Interviewer: The target is a family 2 glycosyl transferase from Halovenus carboxidivorans, possibly just one domain of it: MIEWATAPVEWVDPESFIFVVLQQHVDEFAIDVKPRDRYGDAITVVRLDGMTDGAAETVLAARAHLSAEPLIVLFGDQYIQAPVRRVLEQTDADGTIATFNSTDPGYSYARTDNGRVTEVAEKEVISSNATAGLYYFERGTDFVEGAERMIEKNIRTNGLFYVCPVYNQLIEMGKRIEVFEVDEMWSLGDPTAVERFEQAEVR

The starting nanobody, numbered sequentially along its chain, is: QVQLVESGGALVQPGGSLRLSCAASGFTISTSILRWYRQAPGKEREWVAGMSYYSGSTSYEDSVKGRFTISRDDARNTVYLQMNSLKPEDTAVYYCNVFYSSNYWGQGTQVTVSS

Designer: All structures and outcomes here are a model's predictions, plausible but unverified by measurement.

Interviewer: Would the binder bind better or worse after T58K/Y100G?

Designer: Worse, by prediction, and the model loses a dependable pose. The binder's Y100, in CDR3, rests against the target's R63, while T58, in CDR2, only grazes the target's E152. Glycine removes the ring and loosens the loop, which may matter, but I can't separate that from the added lysine. The starting design remains the template.

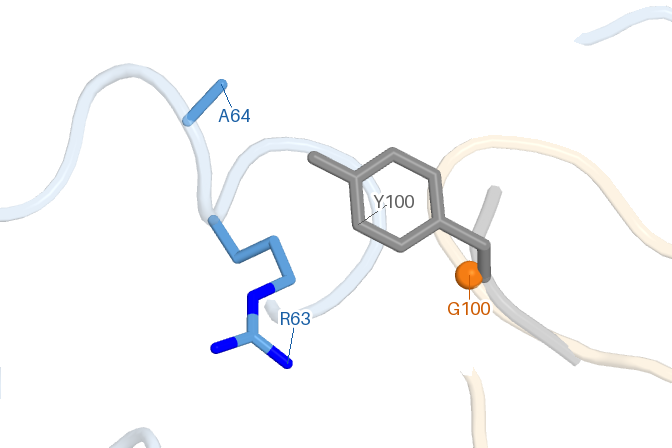
Y100G near the target's R63 and A64, with the old side chain gray, the new one orange and target residues blue. Each close-up shows one of several predicted models, with close polar atoms joined by dashes; the text counts only contacts that most of the models share.

Interviewer: Would you expect S52N to help it engage the target?

Designer: No, it should hinder engagement. The CDR2 serine sits against the target's E152, and with asparagine the binder has no clear placement. Both side chains are polar, and the contacts don't explain the loss in this template.

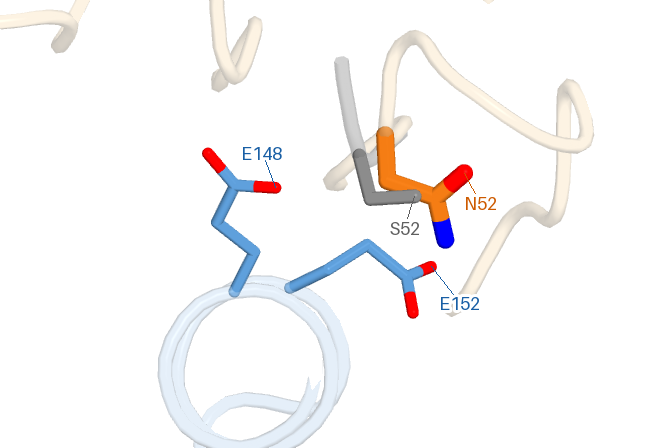
S52N beside the target's E148 and E152.

Interviewer: Does the S59R/F99H variant bind less or more avidly than the template?

Designer: Less avidly, the model suggests, with no settled pose. S59 in CDR2 hydrogen-bonds to the target's E152, including through backbone, and touches its K153. F99 in CDR3 lies against the target's E57 and L60. Arginine brings bulk and positive charge near that lysine, and histidine is less hydrophobic than phenylalanine. Either could be responsible.

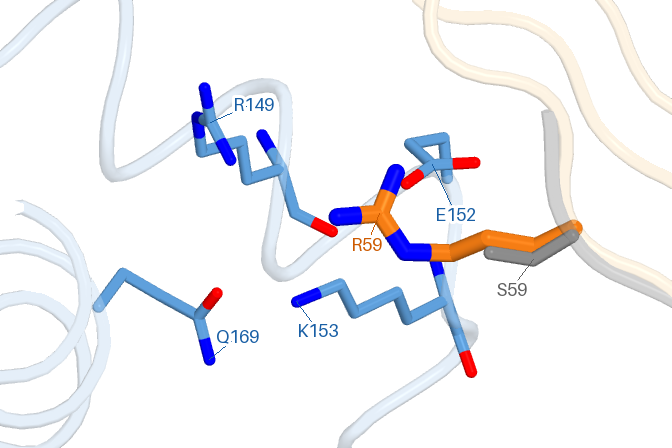
S59R laid onto the template's pose, with the target's R149, E152 and K153.

Interviewer: Is the interaction likely to be reinforced by S52R/F99S?

Designer: No, likely undermined, and the docking becomes uncertain. Arginine might seem a partner for the target's E152, but it needs far more room than serine. Meanwhile, F99S removes the ring that covers the target's E57 and L60. Their separate costs are unknown.

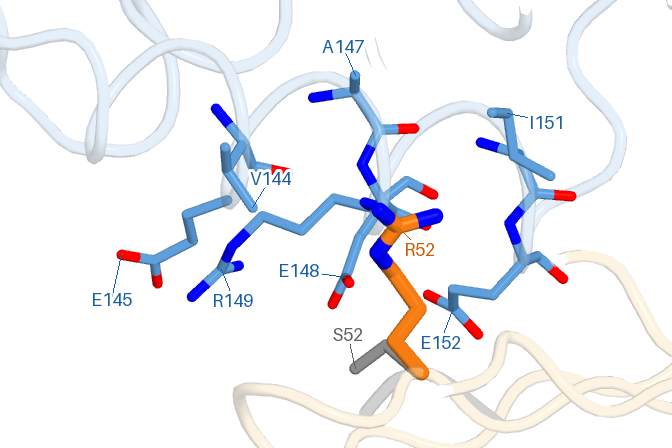
S52R laid onto the template's pose, near the target's E148, I151 and E152.

Interviewer: Better or worse binding after I33V/Y54R?

Designer: Better, as modelled. In CDR1, valine keeps isoleucine's contacts with the target's E148, I151 and E152. In CDR2, arginine still lies against the target's E145, and replaces tyrosine's backbone hydrogen bond to E148 with a salt bridge. The binder's R35 also gains contact with the target's I151.

Positive charge plausibly suits this glutamate-rich helix, even with the target's R63 nearby, though the valine may contribute too. This variant becomes the template.

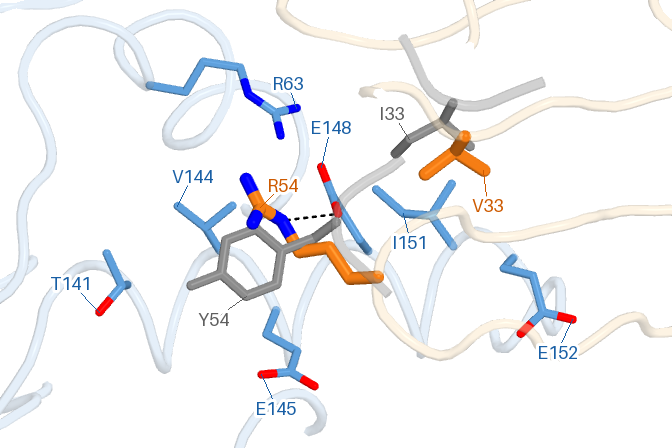
Y54R and I33V with the target's R63, E145, E148, I151 and E152.

Interviewer: Would R54K/S59T/Y100F help engagement?

Designer: No, it should hinder it severely, leaving no reliable pose. These mutations look conservative, but each touches the interface. Lysine keeps the charge but lacks the arginine group that bridges to the target's E148. Threonine adds a methyl beside the target's E152 and K153. Phenylalanine drops the hydroxyl from a residue that lies on the target's R63 and makes a backbone hydrogen bond with it. This variant alone can't apportion the blame.

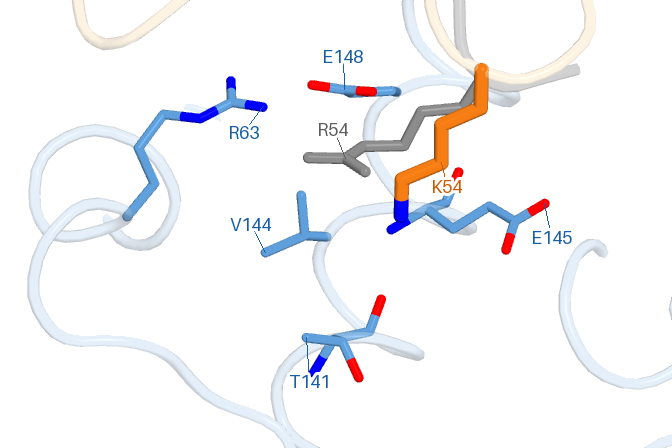
R54K laid onto the template's pose, near the target's R63, E145 and E148.

Interviewer: With S59T alone, is binding less or more avid?

Designer: Far less avid, by prediction, and again the binder finds no definite position. Threonine retains a hydroxyl, so I infer that its branch crowds the target's E152 and K153 or turns the hydroxyl away from its hydrogen bond. This mutation could account for the previous result, which therefore says little about R54K or Y100F.

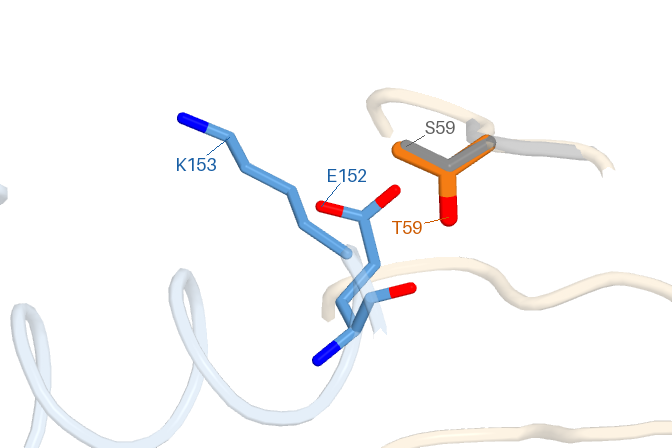
S59T laid onto the template's pose, beside the target's E152 and K153.

Interviewer: Is R54Y/S59A/Y100V likely to reinforce the interaction?

Designer: No, it is likely to undermine it badly, and no convincing complex emerges. Restoring tyrosine gives up the salt bridge to the target's E148. Alanine should fit at 59 but has no hydroxyl for the target's E152, and valine offers the target's R63 less surface than a ring. Any of these could contribute.

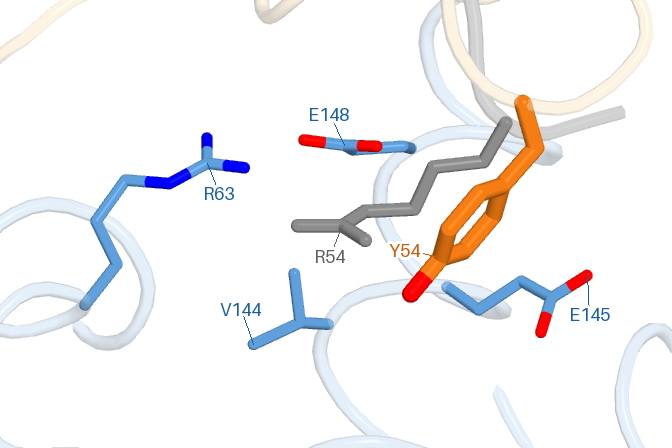
R54Y laid onto the template's pose, near the target's R63, E145 and E148.

Interviewer: Would the binder do better or worse after N103H?

Designer: Better, according to the model. This CDR3 asparagine hydrogen-bonds to the target's E57. Histidine keeps that bond and also reaches D53 in a target loop, touching it and hydrogen-bonding to it. The binder's F99 trades contact with the target's L60 for T52.

A larger ring that can donate hydrogen bonds seems well matched to this acidic patch. N103H joins the template.

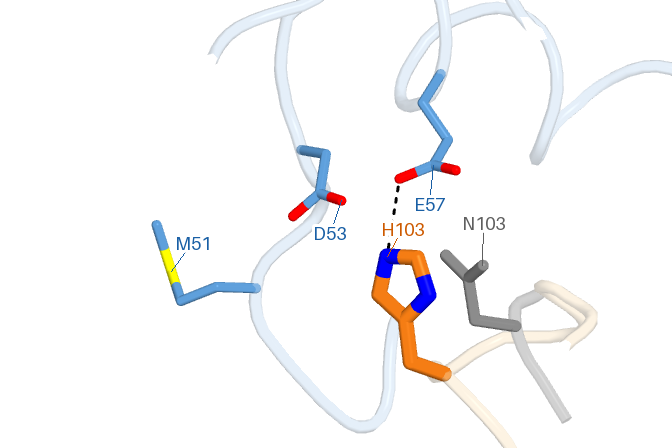
N103H with the target's M51, D53 and E57.

Interviewer: Do you expect G50R to help it engage?

Designer: No, I expect a major setback, as the model can't place the binder with confidence. G50 in CDR2 just brushes the target's E152. Although arginine complements that charge, there may be too little space for a long side chain where glycine has none.

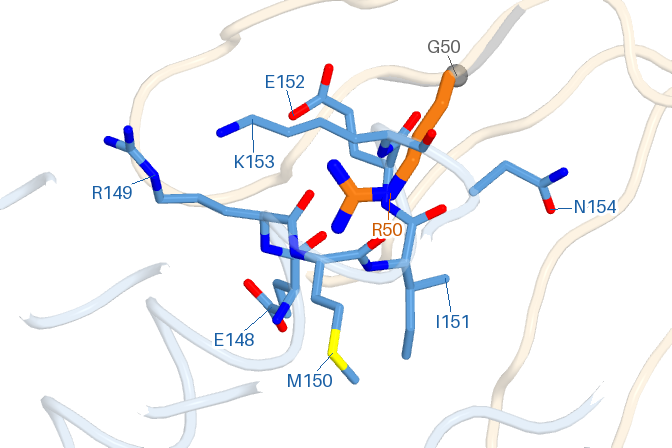
G50R laid onto the template's pose, near the target's I151, E152, K153 and N154.

Interviewer: Is the F99V/S101P variant a less or more avid binder?

Designer: Much less avid, in the prediction, with its pose unresolved. In this template, F99 contacts the target's T52, E57 and A61, while S101 hydrogen-bonds to the target's D49, including backbone to backbone. Valine has a shorter reach, and proline has neither a hydroxyl nor a backbone NH. Both could unsettle CDR3.

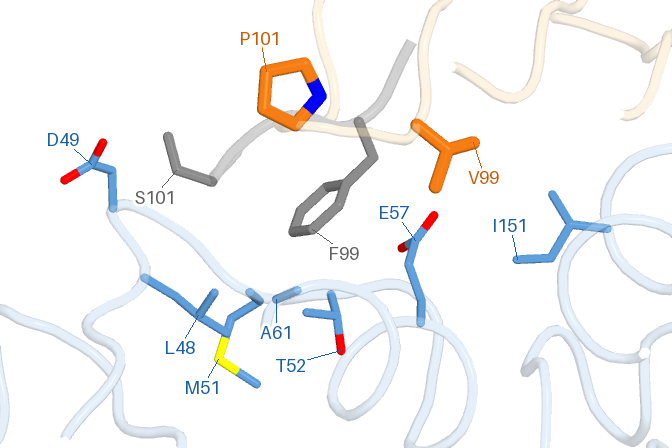
F99V and S101P laid onto the template's pose, with the target's D49, T52, E57 and A61.

Interviewer: Would R35S/S52N/Y100W be likely to reinforce the interaction?

Designer: Yes, likely reinforced, and the pose shifts. Y100 has no stable target contact in the template, whereas tryptophan lies against the target's R63 and makes a backbone hydrogen bond with it. Its broad ring is a natural partner for arginine's flat end.

In CDR1, R35S gives up a salt bridge to the target's E57 and contact with I151, but also removes a positive charge near the target's R156. The serine makes no lasting contact. N52 touches the target's E152, as serine did.

Elsewhere, the binder's F99 leaves the target's T52 for L60 and I151, and S101 meets R63. Hydrogen bonds from the binder's T31 to R63 and from H103 to D53 disappear.

No single mutation can take the credit. S52N was unfavorable alone in the starting design, so its effect may depend on its surroundings, or the other two may outweigh it. All three enter the template.

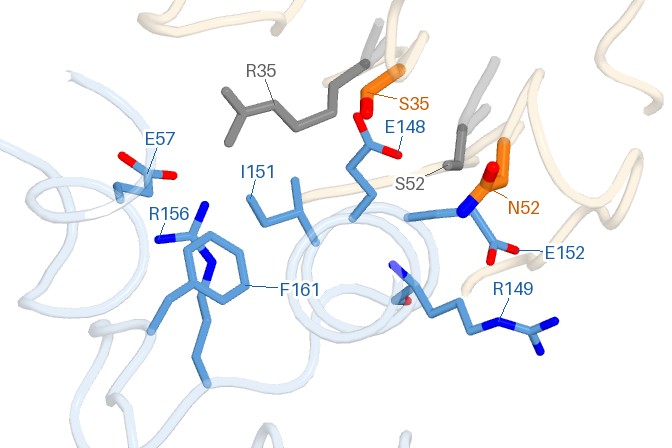
S52N and R35S with the target's E57, I151, E152 and R156.

Interviewer: Is binding better or worse after F99L?

Designer: Worse, apparently, in the model. Leucine still touches the target's E57 and I151 but misses L60. The binder's W100 stops resting on the target's R63, and its S57 loses a hydrogen bond to E152. The bonds from T31 and H103 return, and R54 is no longer near the target's R63, but these don't compensate. I infer that phenylalanine's ring spans this patch in a way that a smaller hydrophobic group cannot.

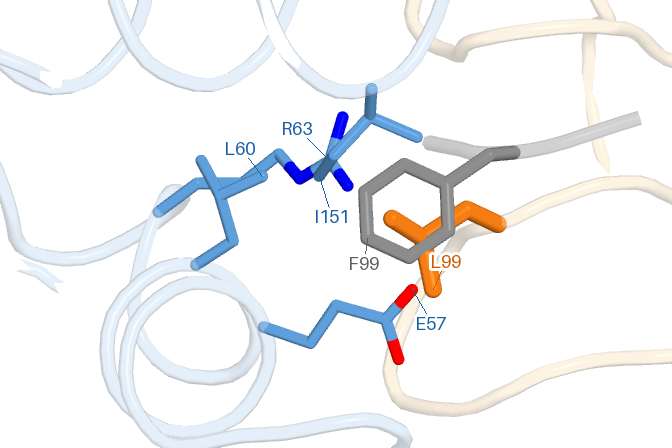
F99L with the target's E57, L60, R63 and I151.

Interviewer: Should G50P/R54Y/S57P help the binder engage?

Designer: No, it should hinder engagement greatly, and no trustworthy pose remains. Two prolines constrain CDR2, one replacing the glycine near the target's E152 and the other a serine that hydrogen-bonds to it. Tyrosine also forfeits the salt bridge to the target's E148. Loop distortion and lost polar contacts are both plausible causes.

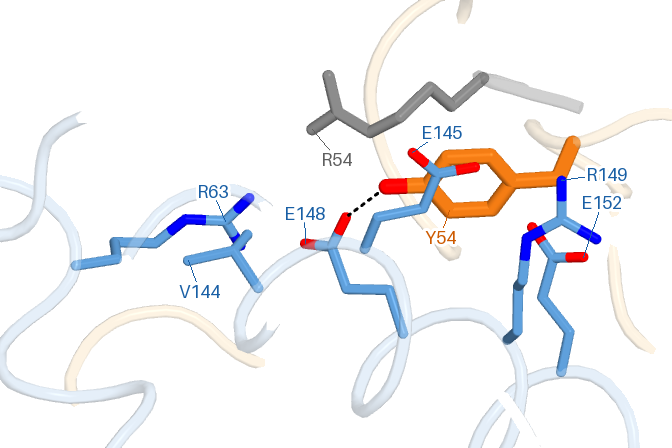
R54Y near the target's R63, E145, E148 and E152.

Interviewer: Does G50L/S59Q bind less or more avidly than the template?

Designer: Far less avidly, as computed, with no clear binding arrangement. Both mutations enlarge small residues facing the target's E152. Glutamine can hydrogen-bond, but its polar end sits farther out than serine's. Crowding would fit the results for G50R and S59T, though neither mutation is isolated here.

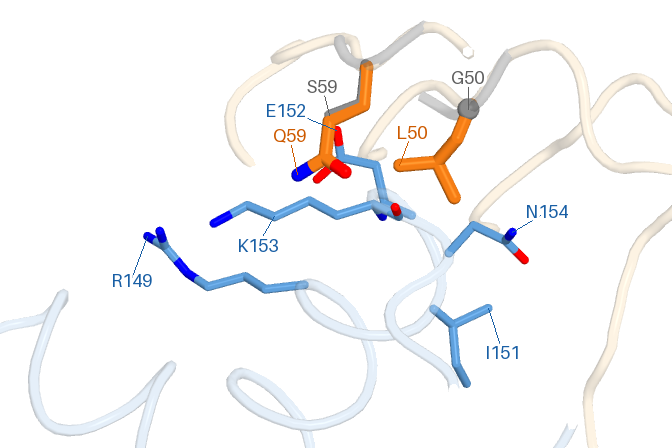
S59Q and G50L laid onto the template's pose, near the target's E152, K153 and N154.

Interviewer: Is the interaction likely to be reinforced by R54H/F99I/W100D?

Designer: No, likely undermined, and heavily, with the binder's position left in doubt. Histidine is shorter than arginine and mostly uncharged, so it is a poorer partner for the target's E148. Isoleucine removes the ring spanning the target's E57, L60 and I151. Aspartate could pair with the target's R63, but sacrifices tryptophan's broad contact. I can't tell which matters most.

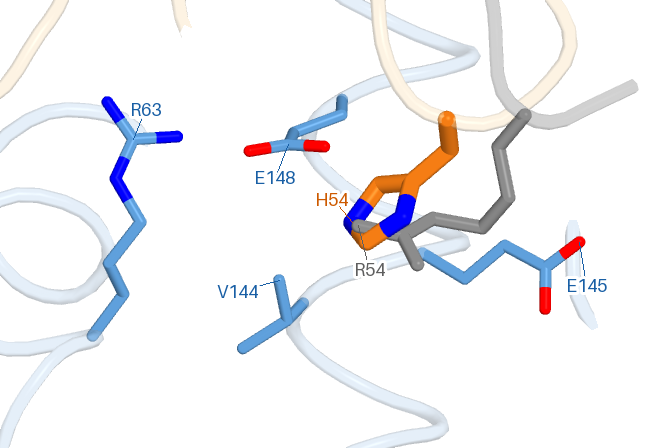
R54H near the target's R63, E145 and E148.

Interviewer: Which design comes out best overall?

Designer: The one carrying I33V/R35S/S52N/Y54R/Y100W/N103H. It is predicted to bind far better than the starting design, and its modelled interface is confident.

Its sequence is: QVQLVESGGALVQPGGSLRLSCAASGFTISTSVLSWYRQAPGKEREWVAGMNYRSGSTSYEDSVKGRFTISRDDARNTVYLQMNSLKPEDTAVYYCNVFWSSHYWGQGTQVTVSS

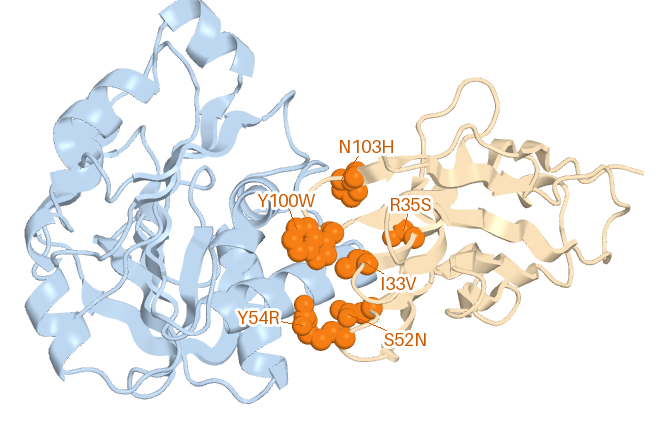
The whole final complex, with the target pale blue, the binder pale orange and side chains that differ from the start as orange spheres.

Interviewer: What does this target want from a binder?

Designer: The predictions favor a close fit to two helical stretches. On the target's E145 to K153 stretch, the preferred design places R54 against E148, a compact hydrophobic V33 against I151, and small polar residues around E152: N52, S57 and especially S59, where even threonine is disfavored. The framework's W47 and Y37 extend the contact to the target's K153, N154 and R156.

On the target's E57 to R63 stretch, they favor rings in CDR3: F99 across L60 and toward I151, W100 against R63, and H103 hydrogen-bonding to E57. The evidence for F99 and H103 comes from single mutations, whereas V33, S35, N52, R54 and W100 succeed only as tested in combinations.

The predictions argue against adding bulk at the binder's position 50, replacing S59 or trading away the ring at 99. Prolines in these loops look risky too, though they appear only alongside other mutations. Positive charge near the target's glutamates seems useful only where the side chain has room.